# Minibinder design against Pseudomonas ZraP

The starting design is a 94-residue helical minibinder set against the signaling pathway modulator ZraP from Pseudomonas.

Target sequence: MNKSRLLAGALLLSLAANVFLGSWLLTRSAHHSGFAQMQGDPGGPRLKHLMGRMQKLPDEQRQQIREKMRELAPQMQALVKASREQRQAIEQLMQAPQLDTGQLQAAFAGQREIQEKMQDLRQQMLIGIAGTLTPEQRVQLFQGKAR

Starting design: SKELVAIEDKLLGILLAYFQGGLSLEEKQNSAKFVKELKKEYNKVVKELEEEGKAEEPEIKKQIEEVKALISAVEQILEQAIEEAEEAEAAANQ

Predicted structure:
């Protein structure tokens, strides 16, 4: 048996006195309350409503969405990194003592290709999520938001 | 860990909002701040799991790695989205 679990058990028993238990819960609640305040504010009303609607989905559908995002989010991250590296390359070409317009054209074409892949991935994600939902759920989750 | 699931579900909400589009620059910036707070909470939860001796359990270890990767992905996606919105505002003001 883990000594930390024994100590946690003993601590809970000694905190059965209302003062220490109340203090411990208030400290824990203050950490989570600050976190909850940030949740209510950081993305604004749009994100708050979307999170609320996602929370109301059945567990099975939420799990399917988790799995899809775990698959696709790293792919978007890789494309974001590639886009940043290409922008840096374009910056270097623009700063060169001699302007190589051929290399600049190729670099801009490369950037357009990366942006196209990012758009395809966005659409793939939205289609994948929509495929897990009922028509009513799709209306609630994508109400005026899908682009 | 149900705490890690809760963090992951909040990250999923942010990603869905991003993929749907239409977030203002301010909404993107606030979302990035919220992800920073989620990362702090993630670190606390992982530390608690390590202290309880649970962090090496195969399912929990996998969950720790998956949520860490998701936090990193969302941070970088939002960082680019913010840069693009700032560039668009700068272009509009010229």
């Amino acid at each position: 048996m883990n000594k930390s679990r024994l100590l946690a058990g003993a601590l809970l028993l000694s905190l059965a006195a209302n003062v220490f238990l109340g203090s411990w819960l208030l400290t824990r609640s203050a950490h989570h309350s600050g976190f909850a305040q940030m949740q209510g504010d950081p993305g604004g009303p749009r994100l708050k409503h979307l999170m609320g609607r996602m929370q109301k989905l059945p567990d099975e559908q939420r799990q399917q969405i988790r799995e899809k995002m775990r698959e696709l989010a790293p792919q978007m991250q890789a494309l974001v990194k590639a886009s940043r590296e290409q922008r840096q390359a374009i910056e270097q070409l623009m700063q060169a003592p001699q302007l190589d317009t051929g290399q600049l054209q190729a670099a801009f074409a490369g950037q357009r290709e990366i942006q196209e892949k990012m758009q395809d991935l966005r659409q793939q994600m939205l289609i994948g999520i929509a495929g897990t939902l009922t028509p009513e759920q799709r209306v609630q989750l994508f109400q005026g938001k899908a682009r | 860990s149900k705490e890690l699931v809760a963090i992951e579900d909040k990250l999923l909400g942010i990603l869905l909002a991003y993929f749907q589009g239409g977030l203002s620059l301010e909404e993107k910036q606030n979302s990035a701040k919220f992800v920073k707070e989620l990362k702090k909470e993630y670190n606390k939860v992982v530390k608690e799991l390590e202290e309880e001796g649970k962090a090496e359990e195969p399912e929990i270890k996998k969950q720790i790695e998956e949520v860490k990767a998701l936090i990193s992905a969302v941070e970088q996606i939002l960082e680019q989205a913010i840069e693009e919105a700032e560039e668009a505002e700068a272009a509009a003001n010229q």

The binder's first helix lies along the target's Met51, Met54, Arg66 and Met69, its second meets the loop around target Pro42, and its third follows the target helix from Arg70 to Arg87. All structures and binding outcomes here are computed, and none has been measured.

## 1. Glu66Tyr

Consider Glu66Tyr, which replaces a third-helix glutamate that rests against target Arg70 in a salt bridge. Relative to the starting design, predicted affinity is lowered. Tyrosine still touches Arg70 but cannot pair with its charge, which probably explains the loss. The change is dropped.

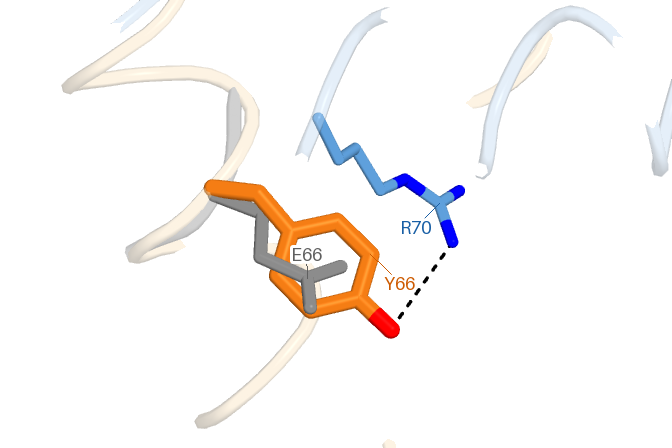
Glu66Tyr beside target Arg70, with the old side chain gray, the new one orange and the target blue. Here and below, any dashes link polar atoms that lie close in one sampled model; a bond that most other predictions lack is treated as absent in the text.

## 2. Gln76Arg

Binder Gln76, in the third helix, lies against target Gln77 and hydrogen-bonds to it. Looking at Gln76Arg, the predicted verdict is neutral. Arginine keeps the contact without the hydrogen bond, suggesting that this bond contributes little. The starting design stays.

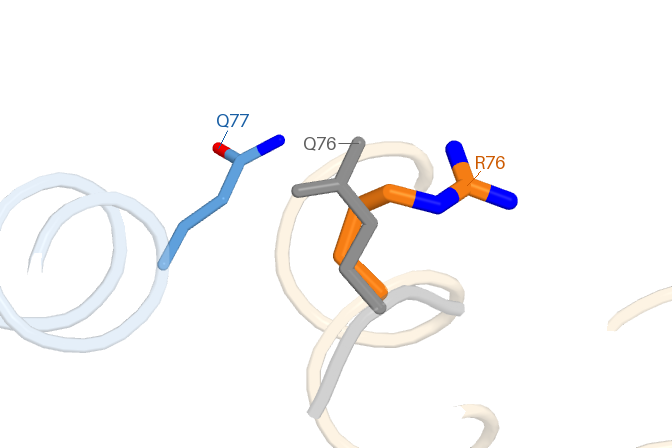
Gln76Arg beside target Gln77.

## 3. Ser24Glu

Binder Ser24 sits in the loop after the first helix, with no lasting target contact. The sequence containing Ser24Glu is predicted to bind about as tightly as before. Glutamate finds no partner either, so its charge probably goes unused, and it is not kept.

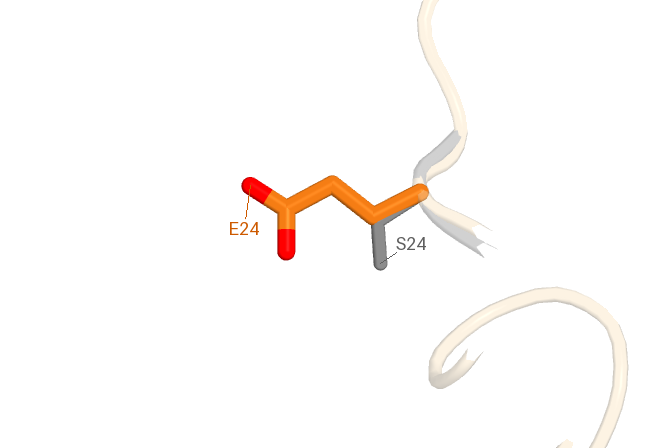
Ser24Glu, with no target residue near enough to draw.

## 4. Lys10Met, Phe34Leu, Glu66Tyr and Glu79Ile

Binder Lys10 touches target Met51, while Phe34 touches Met38, Pro42 and Met51. Binder Glu66 and Glu79 pair with target Arg70 and Arg84, respectively. Basically, Lys10Met, Phe34Leu, Glu66Tyr and Glu79Ile together push predicted binding far downward.

The binder shifts, both salt bridges vanish, and the smaller Leu34 no longer reaches target Met38, though Met10 keeps its contact. Glu66Tyr is already unfavorable alone and probably contributes, but the remaining loss cannot be assigned. None is kept.

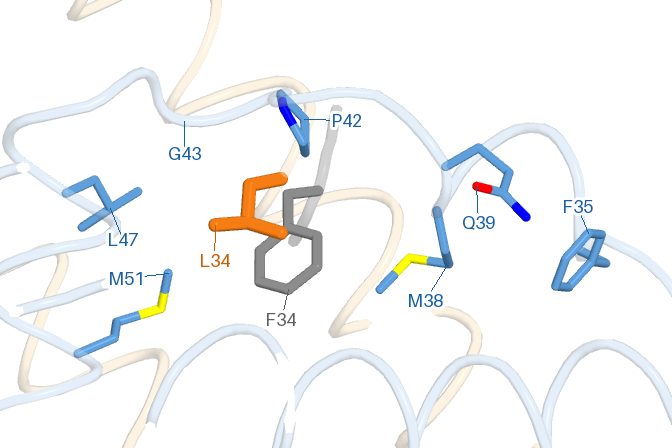
Phe34Leu among target Phe35, Met38, Pro42, Leu47 and Met51.

## 5. Ala73Ile

Binder Ala73, in the third helix, fits against the target's own Ala73 and Gln77. Ala73Ile within this binding region is predicted to disfavor binding. Isoleucine adds contact with target Pro74, but binder Ser72 loses its hydrogen bond to target Gln77. The branched side chain may be too bulky where the helices approach closely, so alanine stays.

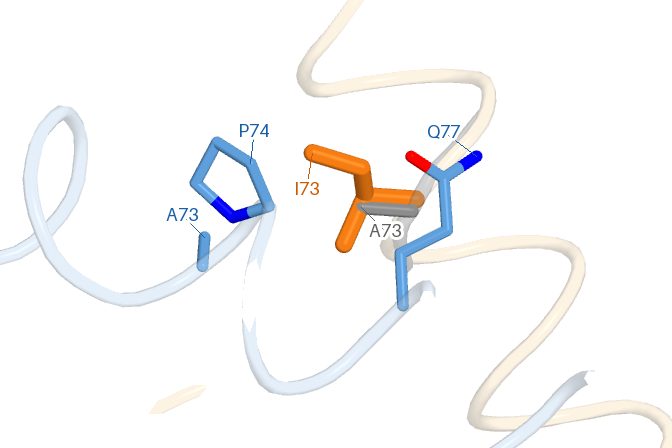
Ala73Ile against target Ala73, Pro74 and Gln77.

## 6. Glu8Lys

Consider Glu8Lys, at a first-helix glutamate that leans on target Arg66 and pairs with Arg70. Relative to the best design so far, predicted affinity is greatly lowered. Lysine forfeits the salt bridge and brings positive charge close to Arg66, so repulsion likely compounds the lost attraction. Glutamate stays.

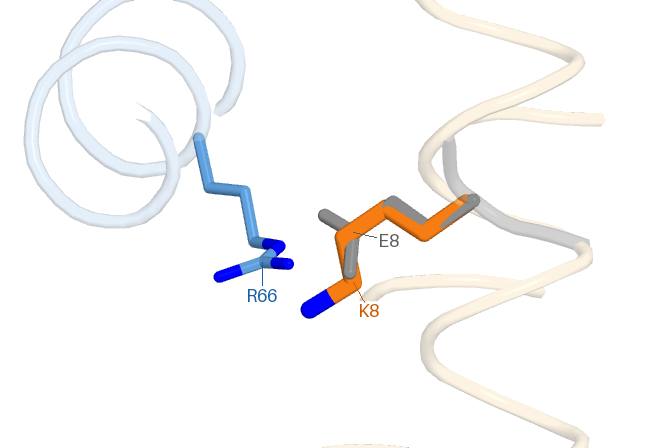
Glu8Lys beside target Arg66.

## 7. Gln76Asp

This mutant returns to binder Gln76, which touches and hydrogen-bonds to target Gln77. Looking at Gln76Asp, the predicted verdict is favorable. Aspartate preserves those contacts and adds a salt bridge to target Lys81, while binder Tyr18 gains contact with target Met76. Since arginine brings no gain here, negative charge near Lys81 is a plausible cause. This becomes the best design so far, and Asp76 is carried forward.

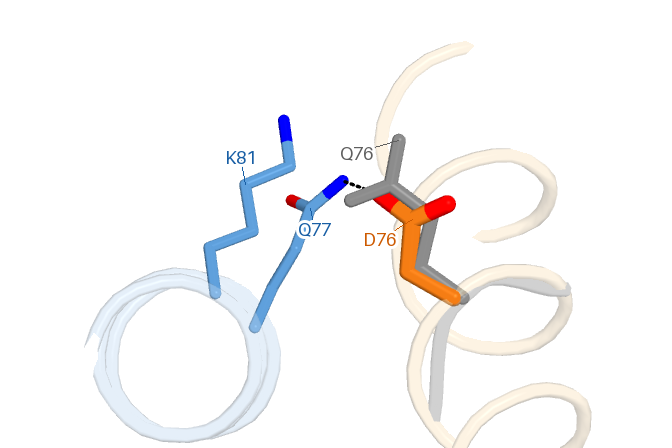
Gln76Asp with target Gln77 and Lys81.

## 8. Gln80Lys

Binder Gln80, in the third helix, rests on target Val80 and hydrogen-bonds to Arg84. The sequence containing Gln80Lys is predicted to bind with essentially unchanged tightness. Lysine gives up the hydrogen bond but lies along target Val80, Ser83 and Met118, perhaps an even trade. The change is not adopted here.

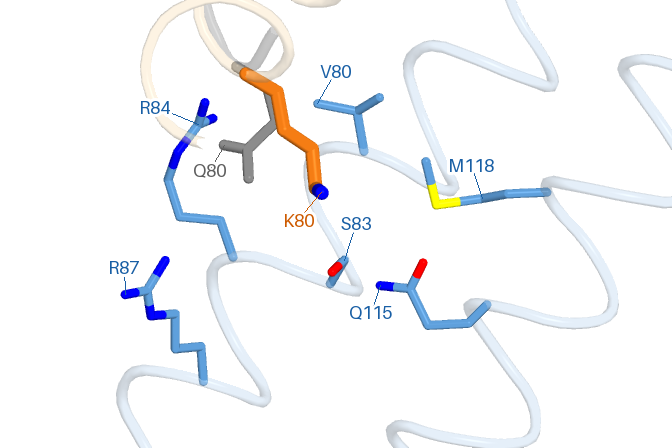
Gln80Lys among target Val80, Ser83, Arg84, Arg87 and Met118.

## 9. Lys10Arg, Tyr18Gln, Gly21Asp and Glu79Ile

In the best design so far, Lys10 grazes target Met51 and Gln55, Tyr18 touches Met76, Gly21 skims Arg46, and Glu79 pairs with Arg84. Basically, Lys10Arg, Tyr18Gln, Gly21Asp and Glu79Ile together push predicted binding nowhere.

Binder Arg10 settles against target Met51 and Asp21 brushes Lys145, while the contact from position 18 and the salt bridge from 79 disappear. Either those interactions are minor or gains offset them. None is kept.

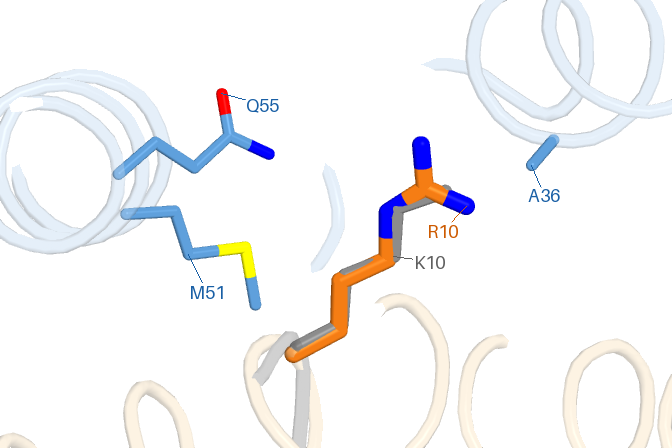
Lys10Arg near target Ala36, Met51 and Gln55.

## 10. Leu16Asn, Gln20Glu, Ser72Val and Gln80Arg

Binder Leu16 nestles against target Leu50 and Met54, and Gln20 touches Phe142 and hydrogen-bonds to the Leu141 backbone. Binder Ser72 hydrogen-bonds to target Gln77, and Gln80 meets Val80 and Arg84. Together, Leu16Asn, Gln20Glu, Ser72Val and Gln80Arg are predicted to strongly disfavor binding.

The binder moves, leaving its Asn16 and Glu20 only grazing target Leu47. Binder Val72 loses the hydrogen bonding, and Arg80 approaches the like charge of target Arg87. Polar asparagine is a poor match for a hydrophobic patch, but no change is isolated, and all are dropped.

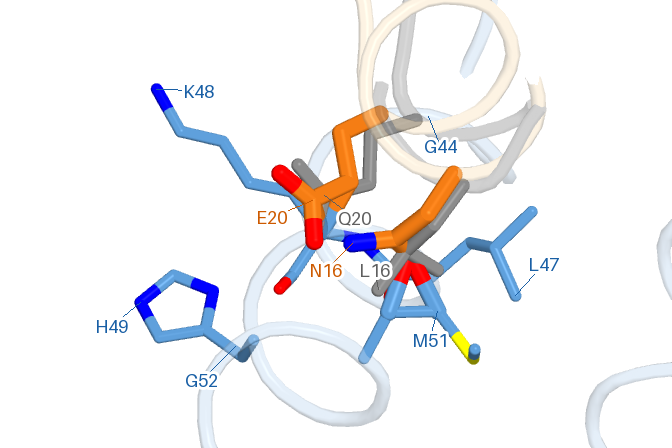
Gln20Glu and Leu16Asn near target Leu47, Lys48, His49 and Met51.

## 11. Asp9Glu, Leu15Val, Phe34Trp and Glu87Leu

Consider Asp9Glu, Leu15Val, Phe34Trp and Glu87Leu. Binder Asp9 pairs with target Arg62 and Arg66, Leu15 touches Met69, Phe34 touches Met51, and Glu87 pairs with Arg87. Relative to the best design so far, predicted affinity is lowered.

Binder Glu9 keeps its salt bridges and adds a hydrogen bond to target Gln55, Val15 retains its contact, and Trp34 also reaches target Pro42 and Leu47. Binder Leu87 disengages, as do Ile14 and Tyr18. These mixed contacts do not clearly explain the decline, and the mutant is set aside.

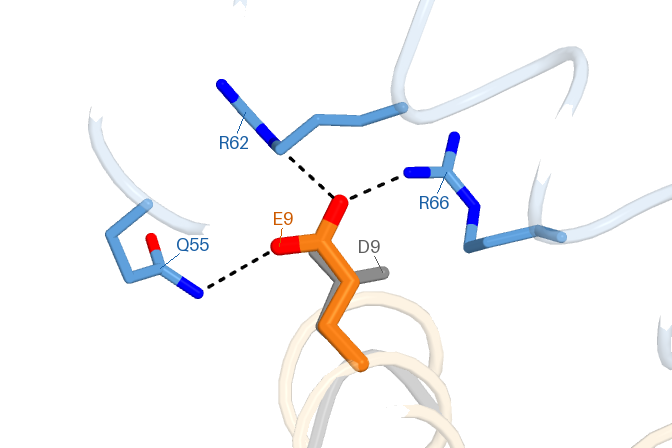
Asp9Glu with target Gln55, Arg62 and Arg66.

## 12. Ile77Met, Glu79Asp, Glu83Arg and Glu87Asp

Along the binder's third helix, Ile77 touches target Met76, Glu79 and Glu83 pair with Arg84, and Glu87 pairs with Arg87. Looking at Ile77Met, Glu79Asp, Glu83Arg and Glu87Asp together, the predicted verdict is neutral.

Methionine and the aspartates preserve their predecessors' contacts, while binder Arg83 faces target Arg84 with like charge. The reversal may be tolerated because binder Asp79 still pairs with that arginine. Nothing is carried forward.

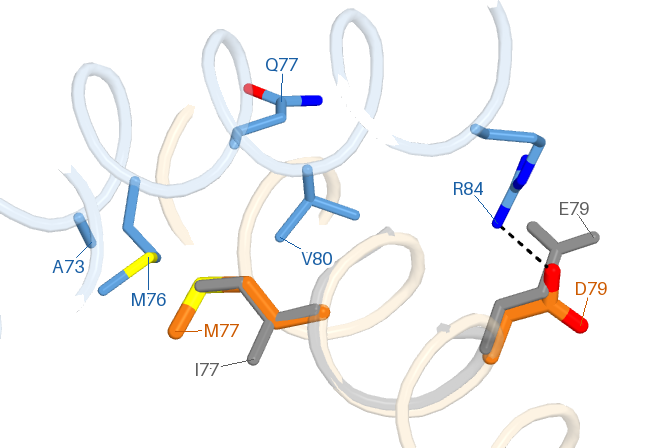
Ile77Met and Glu79Asp along target Met76, Gln77, Val80 and Arg84.

## 13. Leu12Ile, Phe19Met, Leu23Gly and Gln80Lys

Binder Leu12 contacts target Ile65, Arg66 and Met69, and Phe19 sits among Met69, Met76, Arg122, Met125 and Leu126. Binder Leu23 skims target Arg46, and Gln80 meets Val80 and Arg84. The sequence containing Leu12Ile, Phe19Met, Leu23Gly and Gln80Lys is predicted to bind more tightly.

Binder Ile12 retains target Arg66 and Met69. Binder Met19 retains target Arg122, Met125 and Leu126, with the same backbone hydrogen bond to Arg122, and Gly23 stays peripheral. Binder Lys80 reaches target Met118 but nears positive Arg87.

Flexible methionine may fit more easily, or glycine may relax the loop, but the contacts do not explain the gain. Gln80Lys alone is neutral, and the other changes are not isolated. All four are carried forward in the new best design so far.

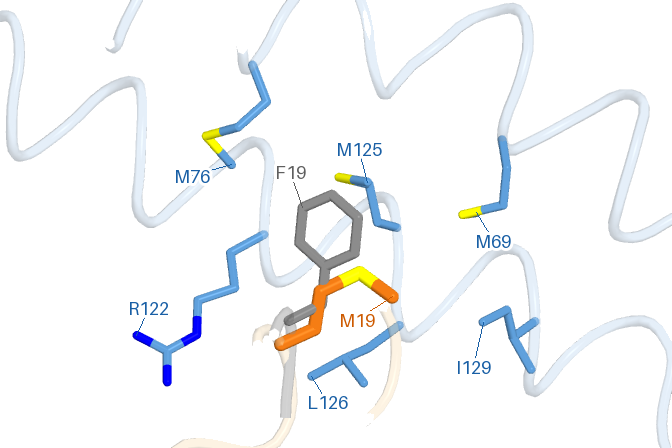
Phe19Met among target Met69, Met76, Arg122, Met125, Leu126 and Ile129.

## 14. Glu87Gln

Binder Glu87, near the end of the third helix, pairs with target Arg87. Basically, Glu87Gln leaves predicted binding where it is. Uncharged glutamine makes no lasting contact, suggesting that this salt bridge at the interface's edge adds little. Glutamate stays.

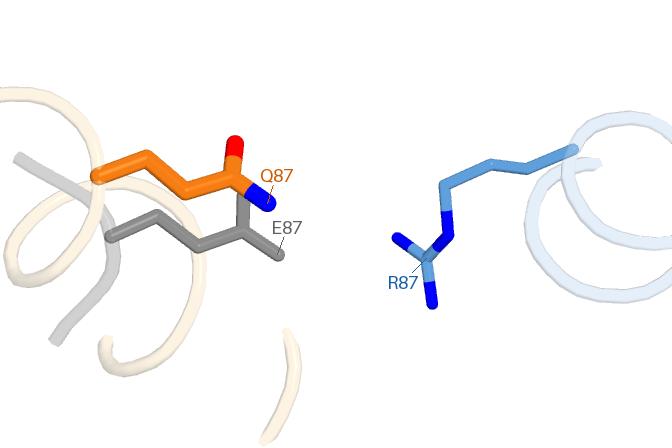
Glu87Gln near target Arg87.

## 15. Glu8Ser, Asp9Arg, Ile12Gly and Ala73Asp

Binder Glu8 and Asp9 engage target Arg62, Arg66 and Arg70 between them. Binder Ile12 lies against target Arg66 and Met69, and binder Ala73 against target Ala73 and Gln77. Together, Glu8Ser, Asp9Arg, Ile12Gly and Ala73Asp are predicted to strongly disfavor binding.

No reliable bound arrangement emerges, so new contacts cannot be read. Stripping acids from beside the arginines, removing a hydrophobic side chain and putting charge into a tight space could each contribute. All are dropped.

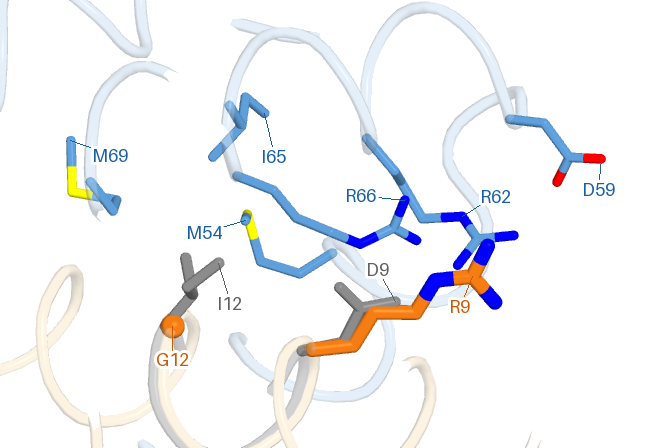
Asp9Arg and Ile12Gly laid onto the earlier design's pose, near target Met54, Arg62, Ile65, Arg66 and Met69.

## The resulting design

The overall best is mutant 13, which carries Leu12Ile, Phe19Met, Leu23Gly, Gln76Asp and Gln80Lys. It is predicted to bind better than the start, with a confidently modelled interface.

Final sequence: SKELVAIEDKLIGILLAYMQGGGSLEEKQNSAKFVKELKKEYNKVVKELEEEGKAEEPEIKKQIEEVKALISAVEDILEKAIEEAEEAEAAANQ

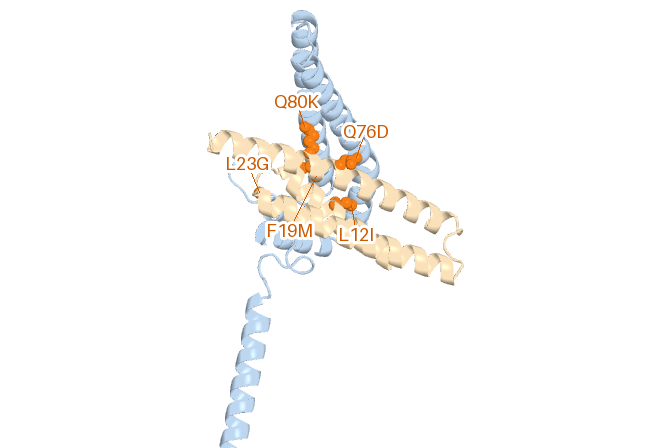
The final complex, with the target pale blue, the binder pale orange and the changed side chains as orange spheres.

## What ZraP wants from a binder

The predictions favor acids facing the target's Arg62, Arg66 and Arg70. Single changes support glutamate at binder positions 8 and 66, while the case for Asp9 rests on its contacts and on combined mutants. Aspartate is also favored at binder position 76, beside target Gln77 and Lys81, although its salt bridge is absent from the final model.

The models also favor hydrophobic side chains at binder positions 12, 16 and 19, covering target Leu50, Met54, Met69, Met125 and Leu126. Isoleucine, leucine and methionine fill those places in the best design, with Gln20 bonding to the target's Leu141 backbone and Phe34 covering target Pro42 and Met51. These preferences are less certain, since none of these positions is changed alone.

Binder positions 24, 80 and 87 appear tolerant, as do 79 and 83 in combination with other changes. The predictions argue most clearly against positive charge at binder position 8, losing the acid at 66, and replacing the small alanine at 73 with a bulky, branched side chain.